# Substitutions in a minibinder against elongation factor 1-gamma

The target is the C-terminal domain of probable elongation factor 1-gamma 1 from Arabidopsis thaliana.

Target sequence: AKNPLDLLPPSPMVLDDWKRLYSNTKSNFREVAIKGFWDMYDPEGYSLWFCDYKYNDENMVSFVTLNKVGGFLQRMDLARKYSFGKMLICGSEGPFKVKGLWLFRGPEIPKFIMDEVYDMELYEWTKVDISDEAQKERVSQMIEDAEPFEGEALLDAKCFK

Starting binder sequence: SLREEYEENIKGFKQDKEDFEEDLEEFEELLEKAERESKGGENEENIEYYRAKVRLYKSNIRRFIEIVELLNELIAQL

A model of the two together, with the target as the first chain:
Amino acid sequence: AKNPLDLLPPSPMVLDDWKRLYSNTKSNFREVAIKGFWDMYDPEGYSLWFCDYKYNDENMVSFVTLNKVGGFLQRMDLARKYSFGKMLICGSEGPFKVKGLWLFRGPEIPKFIMDEVYDMELYEWTKVDISDEAQKERVSQMIEDAEPFEGEALLDAKCFK
Amino acid sequence: SLREEYEENIKGFKQDKEDFEEDLEEFEELLEKAERESKGGENEENIEYYRAKVRLYKSNIRRFIEIVELLNELIAQL
Repeated sequence: AKNPLDLLPPSPMVLDDWKRLYSNTKSNFREVAIKGFWDMYDPEGYSLWFCDYKYNDENMVSFVTLNKVGGFLQRMDLARKYSFGKMLICGSEGPFKVKGLWLFRGPEIPKFIMDEVYDMELYEWTKVDISDEAQKERVSQMIEDAEPFEGEALLDAKCFK
Repeated sequence: SLREEYEENIKGFKQDKEDFEEDLEEFEELLEKAERESKGGENEENIEYYRAKVRLYKSNIRRFIEIVELLNELIAQL
């Protein structure tokens, strides 16, 4: 059985090359990893999405919030070959805000993820407009775990790769 | 079952902790080297980046330990 994403036309962006660049860049992160991401990103073969947890006002306890996001990433394992994700948990005392950035193979969020990972409906998903410099900067900041992020401390920054 | 869910979460958090510990050691070495070699603020962007990573990873590791302890307590109550 073949995943439909395996049948898409080849993309000049190779997801594993990005993951290796991300993982291996320890110095000059913005000049090497962030620049490299934008140099290799293919908006025809991939799509980039922000996600925002819908019910942040209920995230009063750090442990519960961390567990919820951790569980989401565990259930995303079916999509590891087709995605890269960053999940930032923002705030120092609560309520904590969960803000994510996801790169998916293909022009949209893959249907099988939406069908099989129930956590997806707990987030508001917004396709990134790469012609908007502010949105590109937000993507860059999320990839590098910038702190403060949008005025708040980072409780956690998780990477799915 | 609830027990099985908690046990799977524990396994995942323990793996995450091990991954962070490996990266933490590398960032601590990079930070120590950068601070030792810095004179008058040289390499400050990297030093600030390494400090932020060290702080974040240490915080994550501590939280994973706390989460695993709490999940084990919840299992014991079943």

All structures and effects on binding described here are computed, and none has been tested by experiment.

Variant 1. Q: Say whether R55Y with F64Q raises predicted binding over the starting design, our first reference. A: It doesn't; predicted binding is flat. On binder helix 2, Tyr55 gives up arginine's salt bridge to target Glu147. Gln64 grazes target Asp156 and Lys158, whereas Phe64 has no steady partner. The binder shifts, and its Asn46 loses some contacts. The reference stays.

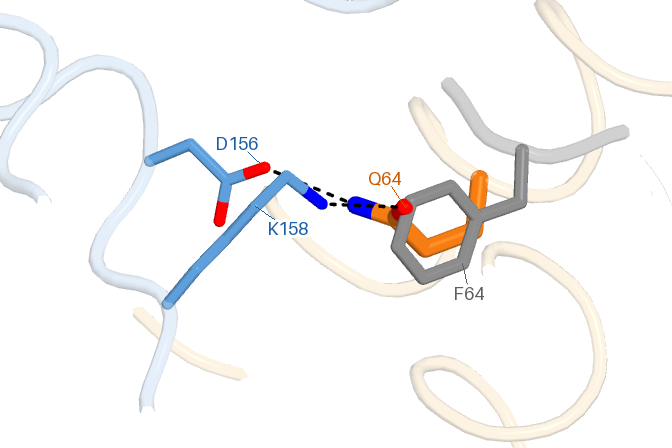
F64Q near target Asp156 and Lys158, with the old side chain gray, the new one orange and target residues blue. Dashes in these pictures mark polar contacts in a single prediction; a bond that most other predictions lack is treated as absent in the text.

Variant 2. Q: Is L56P with L71F predicted to improve on the reference? A: No, it is a step backward. In the reference, binder Leu56 brushes target residues Leu154 to Ala157, and binder Leu71 brushes target Phe63. The variant cannot be placed reliably. Proline may disrupt helix 2, though neither substitution is tested alone.

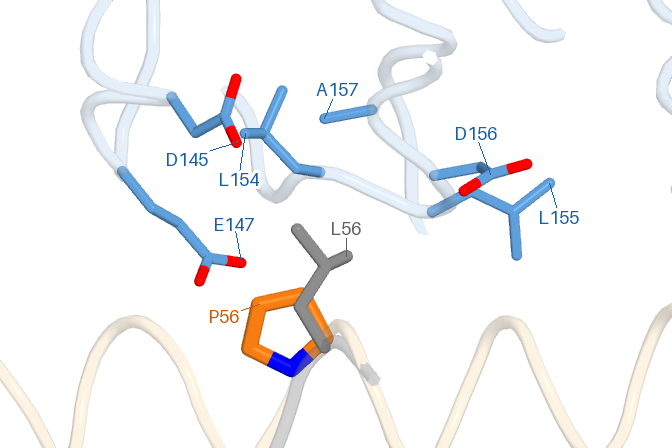
L56P near target Glu147 and Leu154 to Ala157.

Variant 3. Q: Assess whether Y49F with I67M is likely to gain or lose affinity. A: Likely neither; predicted affinity holds. Binder Phe49 rests against target Phe29 as tyrosine does, suggesting that the hydroxyl is dispensable. Binder Met67 keeps isoleucine's contact with target Phe63 and also reaches target Asn67. Neither substitution is kept.

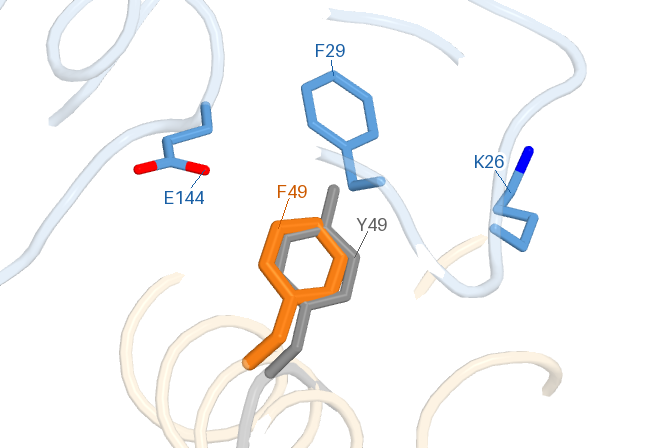
Y49F near target Lys26, Phe29 and Glu144.

Variant 4. Q: Can L56V with L70Y out-bind the reference in the model? A: No, it is predicted to fall short, and no dependable pose emerges. Valine suits a helix less well than the binder's Leu56, and tyrosine may be too bulky where binder Leu70 meets target Phe63. Either could be responsible.

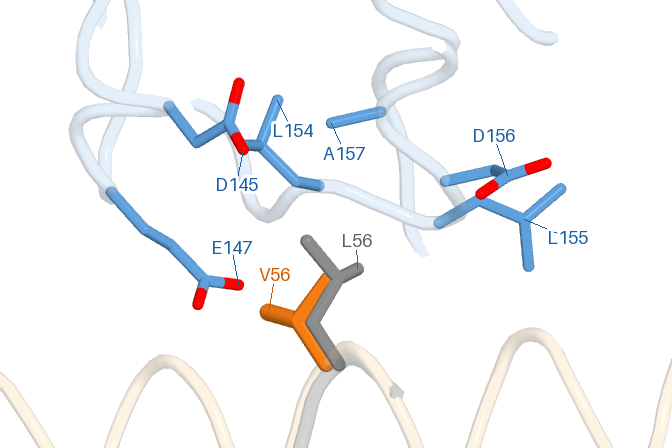
L56V near target Glu147 and Leu154 to Ala157.

Variant 5. Q: What happens to predicted affinity when K53R is introduced? A: Predicted affinity falls. Binder Lys53, on helix 2, forms a salt bridge with target Asp145, while the arginine variant has no reliable placement. Since the charge is preserved, lysine's size or shape probably matters here.

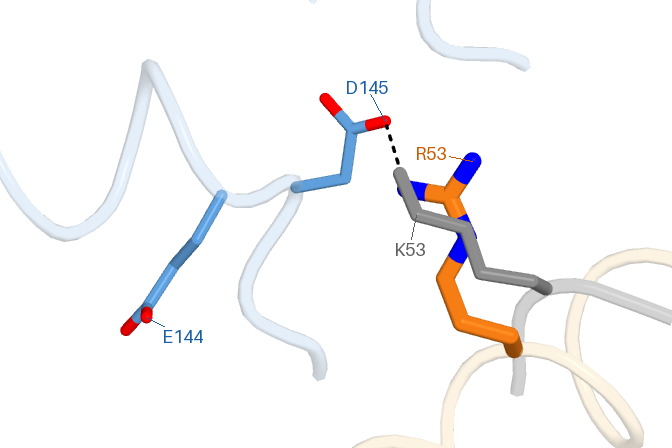
K53R near target Glu144 and Asp145.

Variant 6. Q: Is the variant with E26R and K53E expected to bind less or more avidly than the reference? A: Less avidly, by prediction, and its pose is uncertain. Both substitutions reverse a charge. Arg26 on binder helix 1 could repel target Lys26, which the original glutamate grazes, and binder Glu53 could repel target Asp145. Their effects cannot be separated.

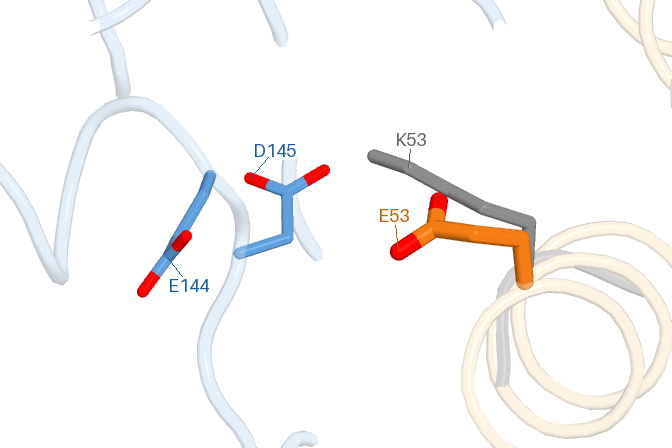
K53E near target Glu144 and Asp145.

Variant 7. Q: Say whether F20Y raises predicted binding. A: It does, and the predicted gain is large. Phe20, on binder helix 1, makes no lasting contact with the target, but Tyr20 both lies against target Asp156 and hydrogen-bonds to it. The added hydroxyl plausibly anchors the ring by giving that carboxylate a donor. Binder Phe13 also gains packing with target Leu66, and binder Asn60 with target Asp156. This variant becomes the reference.

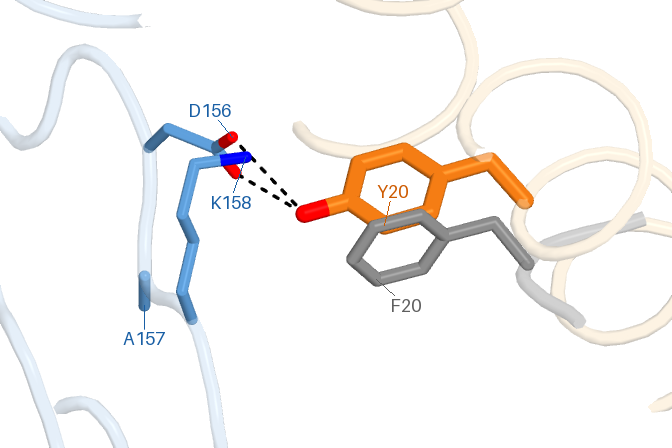
F20Y near target Asp156, Ala157 and Lys158.

Variant 8. Q: Would you tell me whether N60M is predicted to improve on the reference? A: Yes, it is an improvement. Asn60, on binder helix 2, hydrogen-bonds to the backbone of target Leu155 and touches target Asp156. Methionine instead lies along target Leu155, Asp156 and Ala157, and this broader packing may outweigh the lost bond. Among other changes, binder Lys53 trades its salt bridge for a hydrogen bond to the backbone of target Glu144. N60M joins the reference.

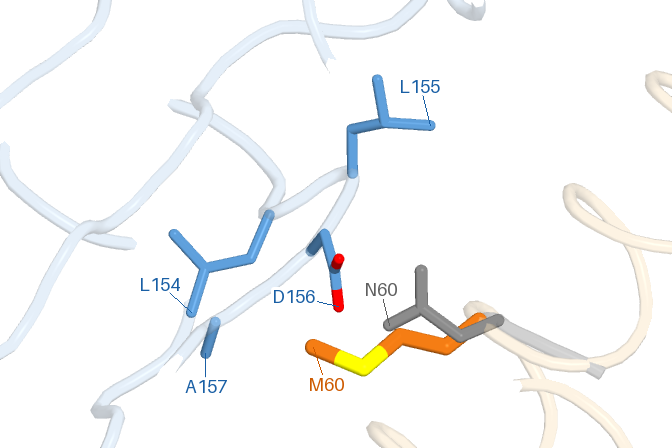
N60M near target Leu154 to Ala157.

Variant 9. Q: Assess whether R63H is likely to gain or lose affinity. A: Likely neither; computed affinity holds. Arg63, on binder helix 2, hydrogen-bonds to the backbone of target Gly91 and contacts target Ser92 and Leu155. Histidine keeps only the Leu155 contact, so the reach to the other two appears optional. The reference stays.

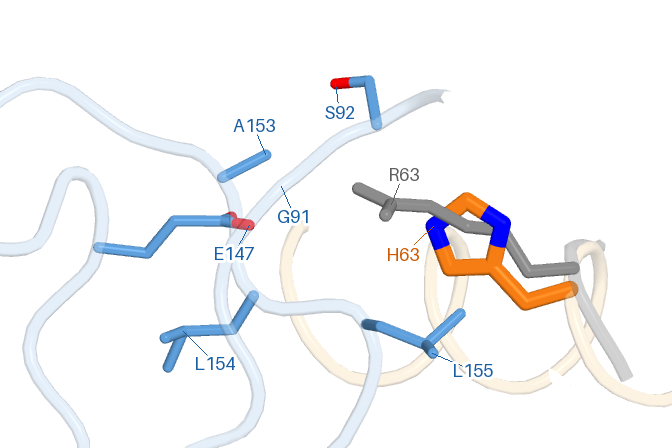
R63H near target Gly91, Ser92 and Leu155.

Variant 10. Q: Can the I67Y variant out-bind the reference in the model? A: No, it is predicted to fall short. Ile67, on binder helix 2, touches target Ser62. Tyrosine adds a hydrogen bond there and packing with target Phe63 and Leu66. However, binder Asn9 loses its bond to target Asn67, binder Phe13 leaves target Leu66, and binder Tyr20 loses its bond to the backbone of target Ala157. Although some earlier contacts return, accommodating the large ring may cost helix 1 too much.

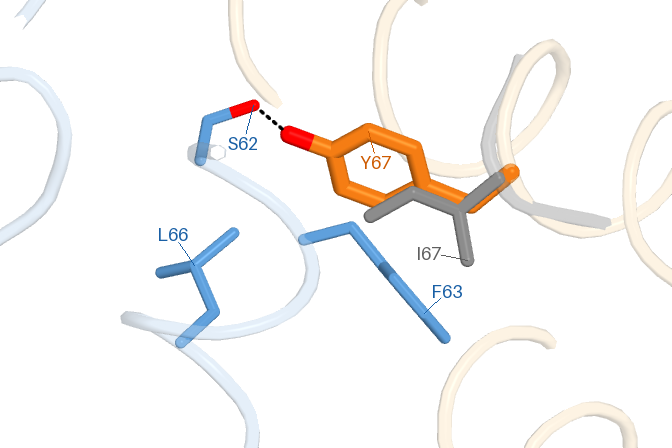
I67Y near target Ser62, Phe63 and Leu66.

Variant 11. Q: What happens to predicted affinity when N9L and F64K are introduced together? A: Predicted affinity rises. On binder helix 1, Leu9 replaces asparagine's hydrogen bond to target Asn67 with packing against target Phe63 and Asn67. Binder Lys64 replaces phenylalanine's packing against target Leu66 and Asp156 with a salt bridge to Asp156, though it sits near the positive target Lys158. Nonpolar burial, charge pairing or both could explain the gain. Both substitutions join the reference.

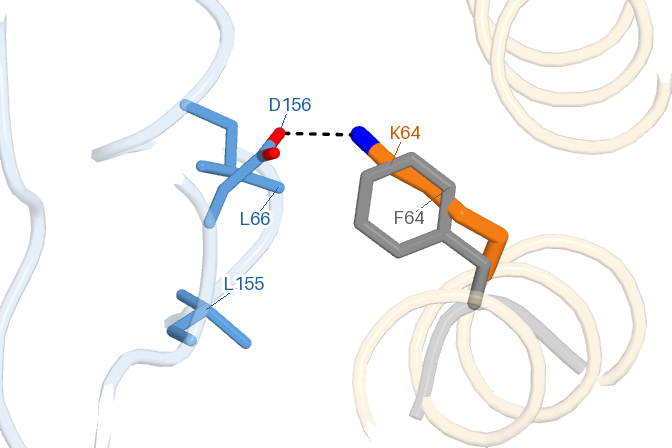
F64K near target Leu66, Leu155 and Asp156.

Variant 12. Q: May I ask whether the R63K variant is expected to bind less or more avidly than the reference? A: About equally avidly, by prediction. Binder Arg63 now hydrogen-bonds to the backbone of target Ser92. Lysine loses that bond but stays against target Leu155, again suggesting that the bond contributes little. Arginine remains.

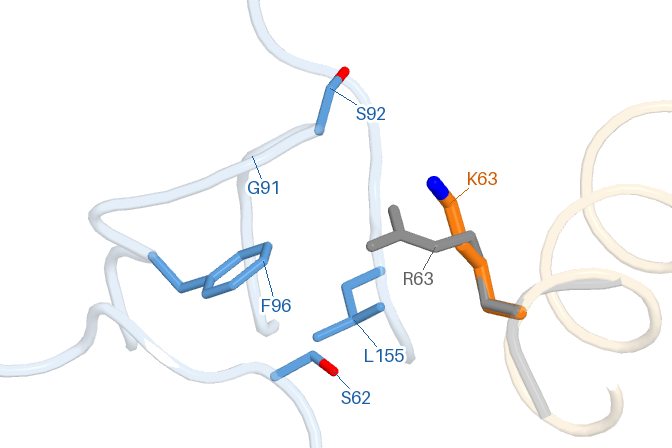
R63K near target Gly91, Ser92 and Leu155.

Variant 13. Q: Say whether L71V raises predicted binding. A: It doesn't; predicted binding is flat. Toward the end of binder helix 2, either side chain contacts target Phe63, so a smaller nonpolar group seems sufficient. Binder Ile67 also picks up target Ser62. The reference is unchanged.

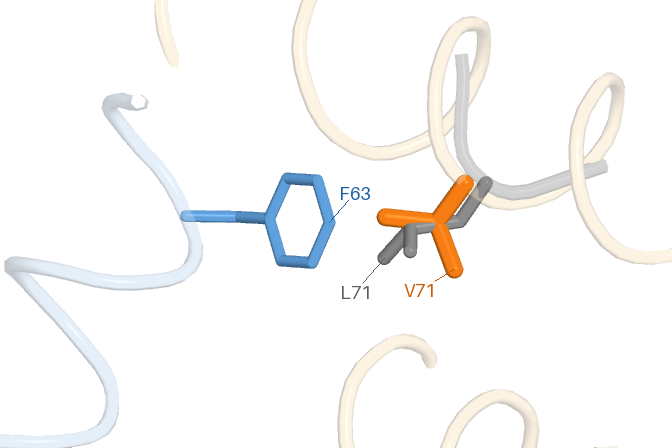
L71V near target Phe63.

Variant 14. Q: Is F13M predicted to be an improvement on the reference? A: No, the two are roughly equal. Binder Phe13 covers target Phe63 and Leu66, while methionine reaches only Leu66. Other nonpolar binder residues still surround Phe63, which may soften the loss. Phe13 stays.

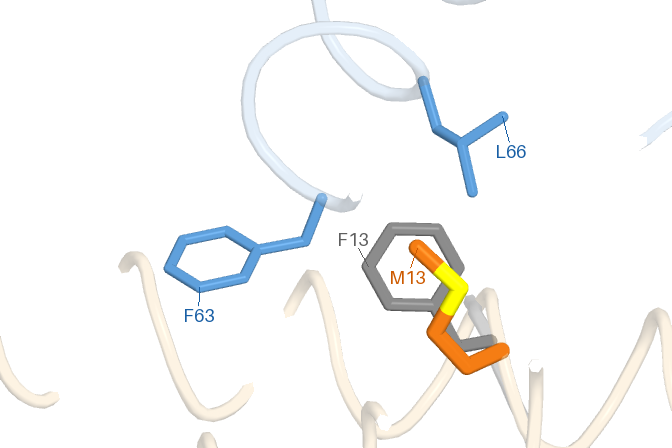
F13M near target Phe63 and Leu66.

Variant 15. Q: Assess whether R63L is likely to gain or lose affinity. A: It is predicted to lose affinity. Binder Leu63 keeps contact with target Leu155 and drops the bond to target Ser92, but lysine does the same without penalty. Here, distant hydrogen bonds also disappear: those from binder Tyr50 to target Lys26 and Ser27, and from binder Asn46 to the backbone of target Asn28. A polar side chain at binder position 63 may help seat the helix, although the local contacts do not show how.

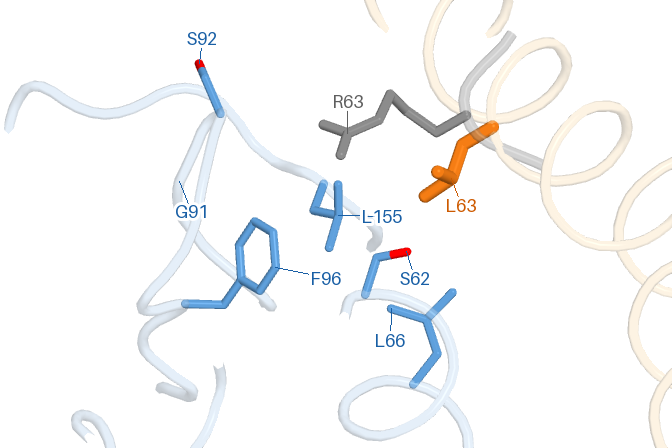
R63L near target Ser92, Phe96 and Leu155.

Variant 16. Q: Can the D16E variant out-bind the reference in the model? A: No, a tie is predicted. At this position on binder helix 1, either acid forms a salt bridge with target Lys158 while lying near the negative target Asp156. The extra length apparently leaves that balance intact. The reference stays.

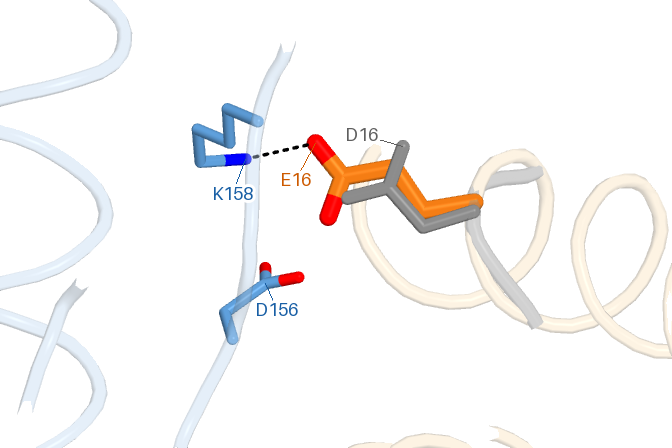
D16E near target Asp156 and Lys158.

The best design overall is variant 11, which carries N9L, F20Y, N60M and F64K. It is predicted to bind far better than the starting design, and its interface is modelled with confidence.

Final binder sequence: SLREEYEELIKGFKQDKEDYEEDLEEFEELLEKAERESKGGENEENIEYYRAKVRLYKSMIRRKIEIVELLNELIAQL

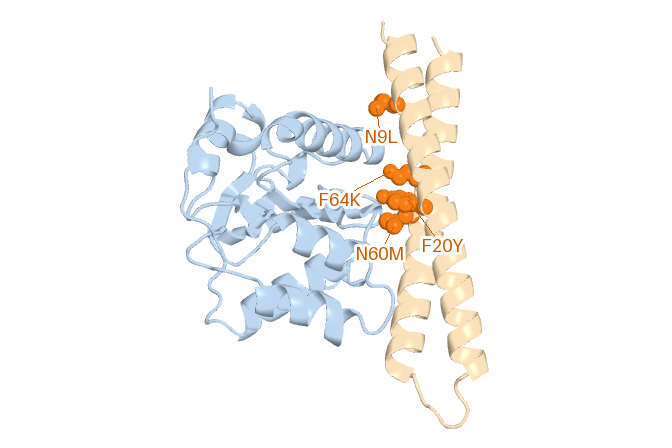
The whole final complex, with the target pale blue, the binder pale orange and the side chains changed by N9L, F20Y, N60M and F64K as orange spheres.

The predictions favor a binder that engages the target strand around Asp156. The clearest support is for tyrosine at binder position 20, which supplies a hydrogen bond and packing, followed by methionine at 60. Binder Lys64 and Asp16 pair with charges on that strand, though the benefit of Lys64 is seen only together with Leu9.

Around target Phe63 and Leu66, the favored design has nonpolar side chains at binder positions 9, 13, 67, 70, 71 and 74. Near target Lys26 to Phe29, it uses an aromatic ring at binder position 49 and hydrogen bonds from binder Asn46 and Tyr50. The predictions also favor lysine at binder position 53 and arginine, lysine or histidine at 63.

In the binder, they argue against arginine at 53, leucine at 63 and tyrosine at 67. With less certainty, because the substitutions come in pairs, they also discourage charge reversals at 26 and 53, proline or valine at 56, and aromatic rings at 70 and 71.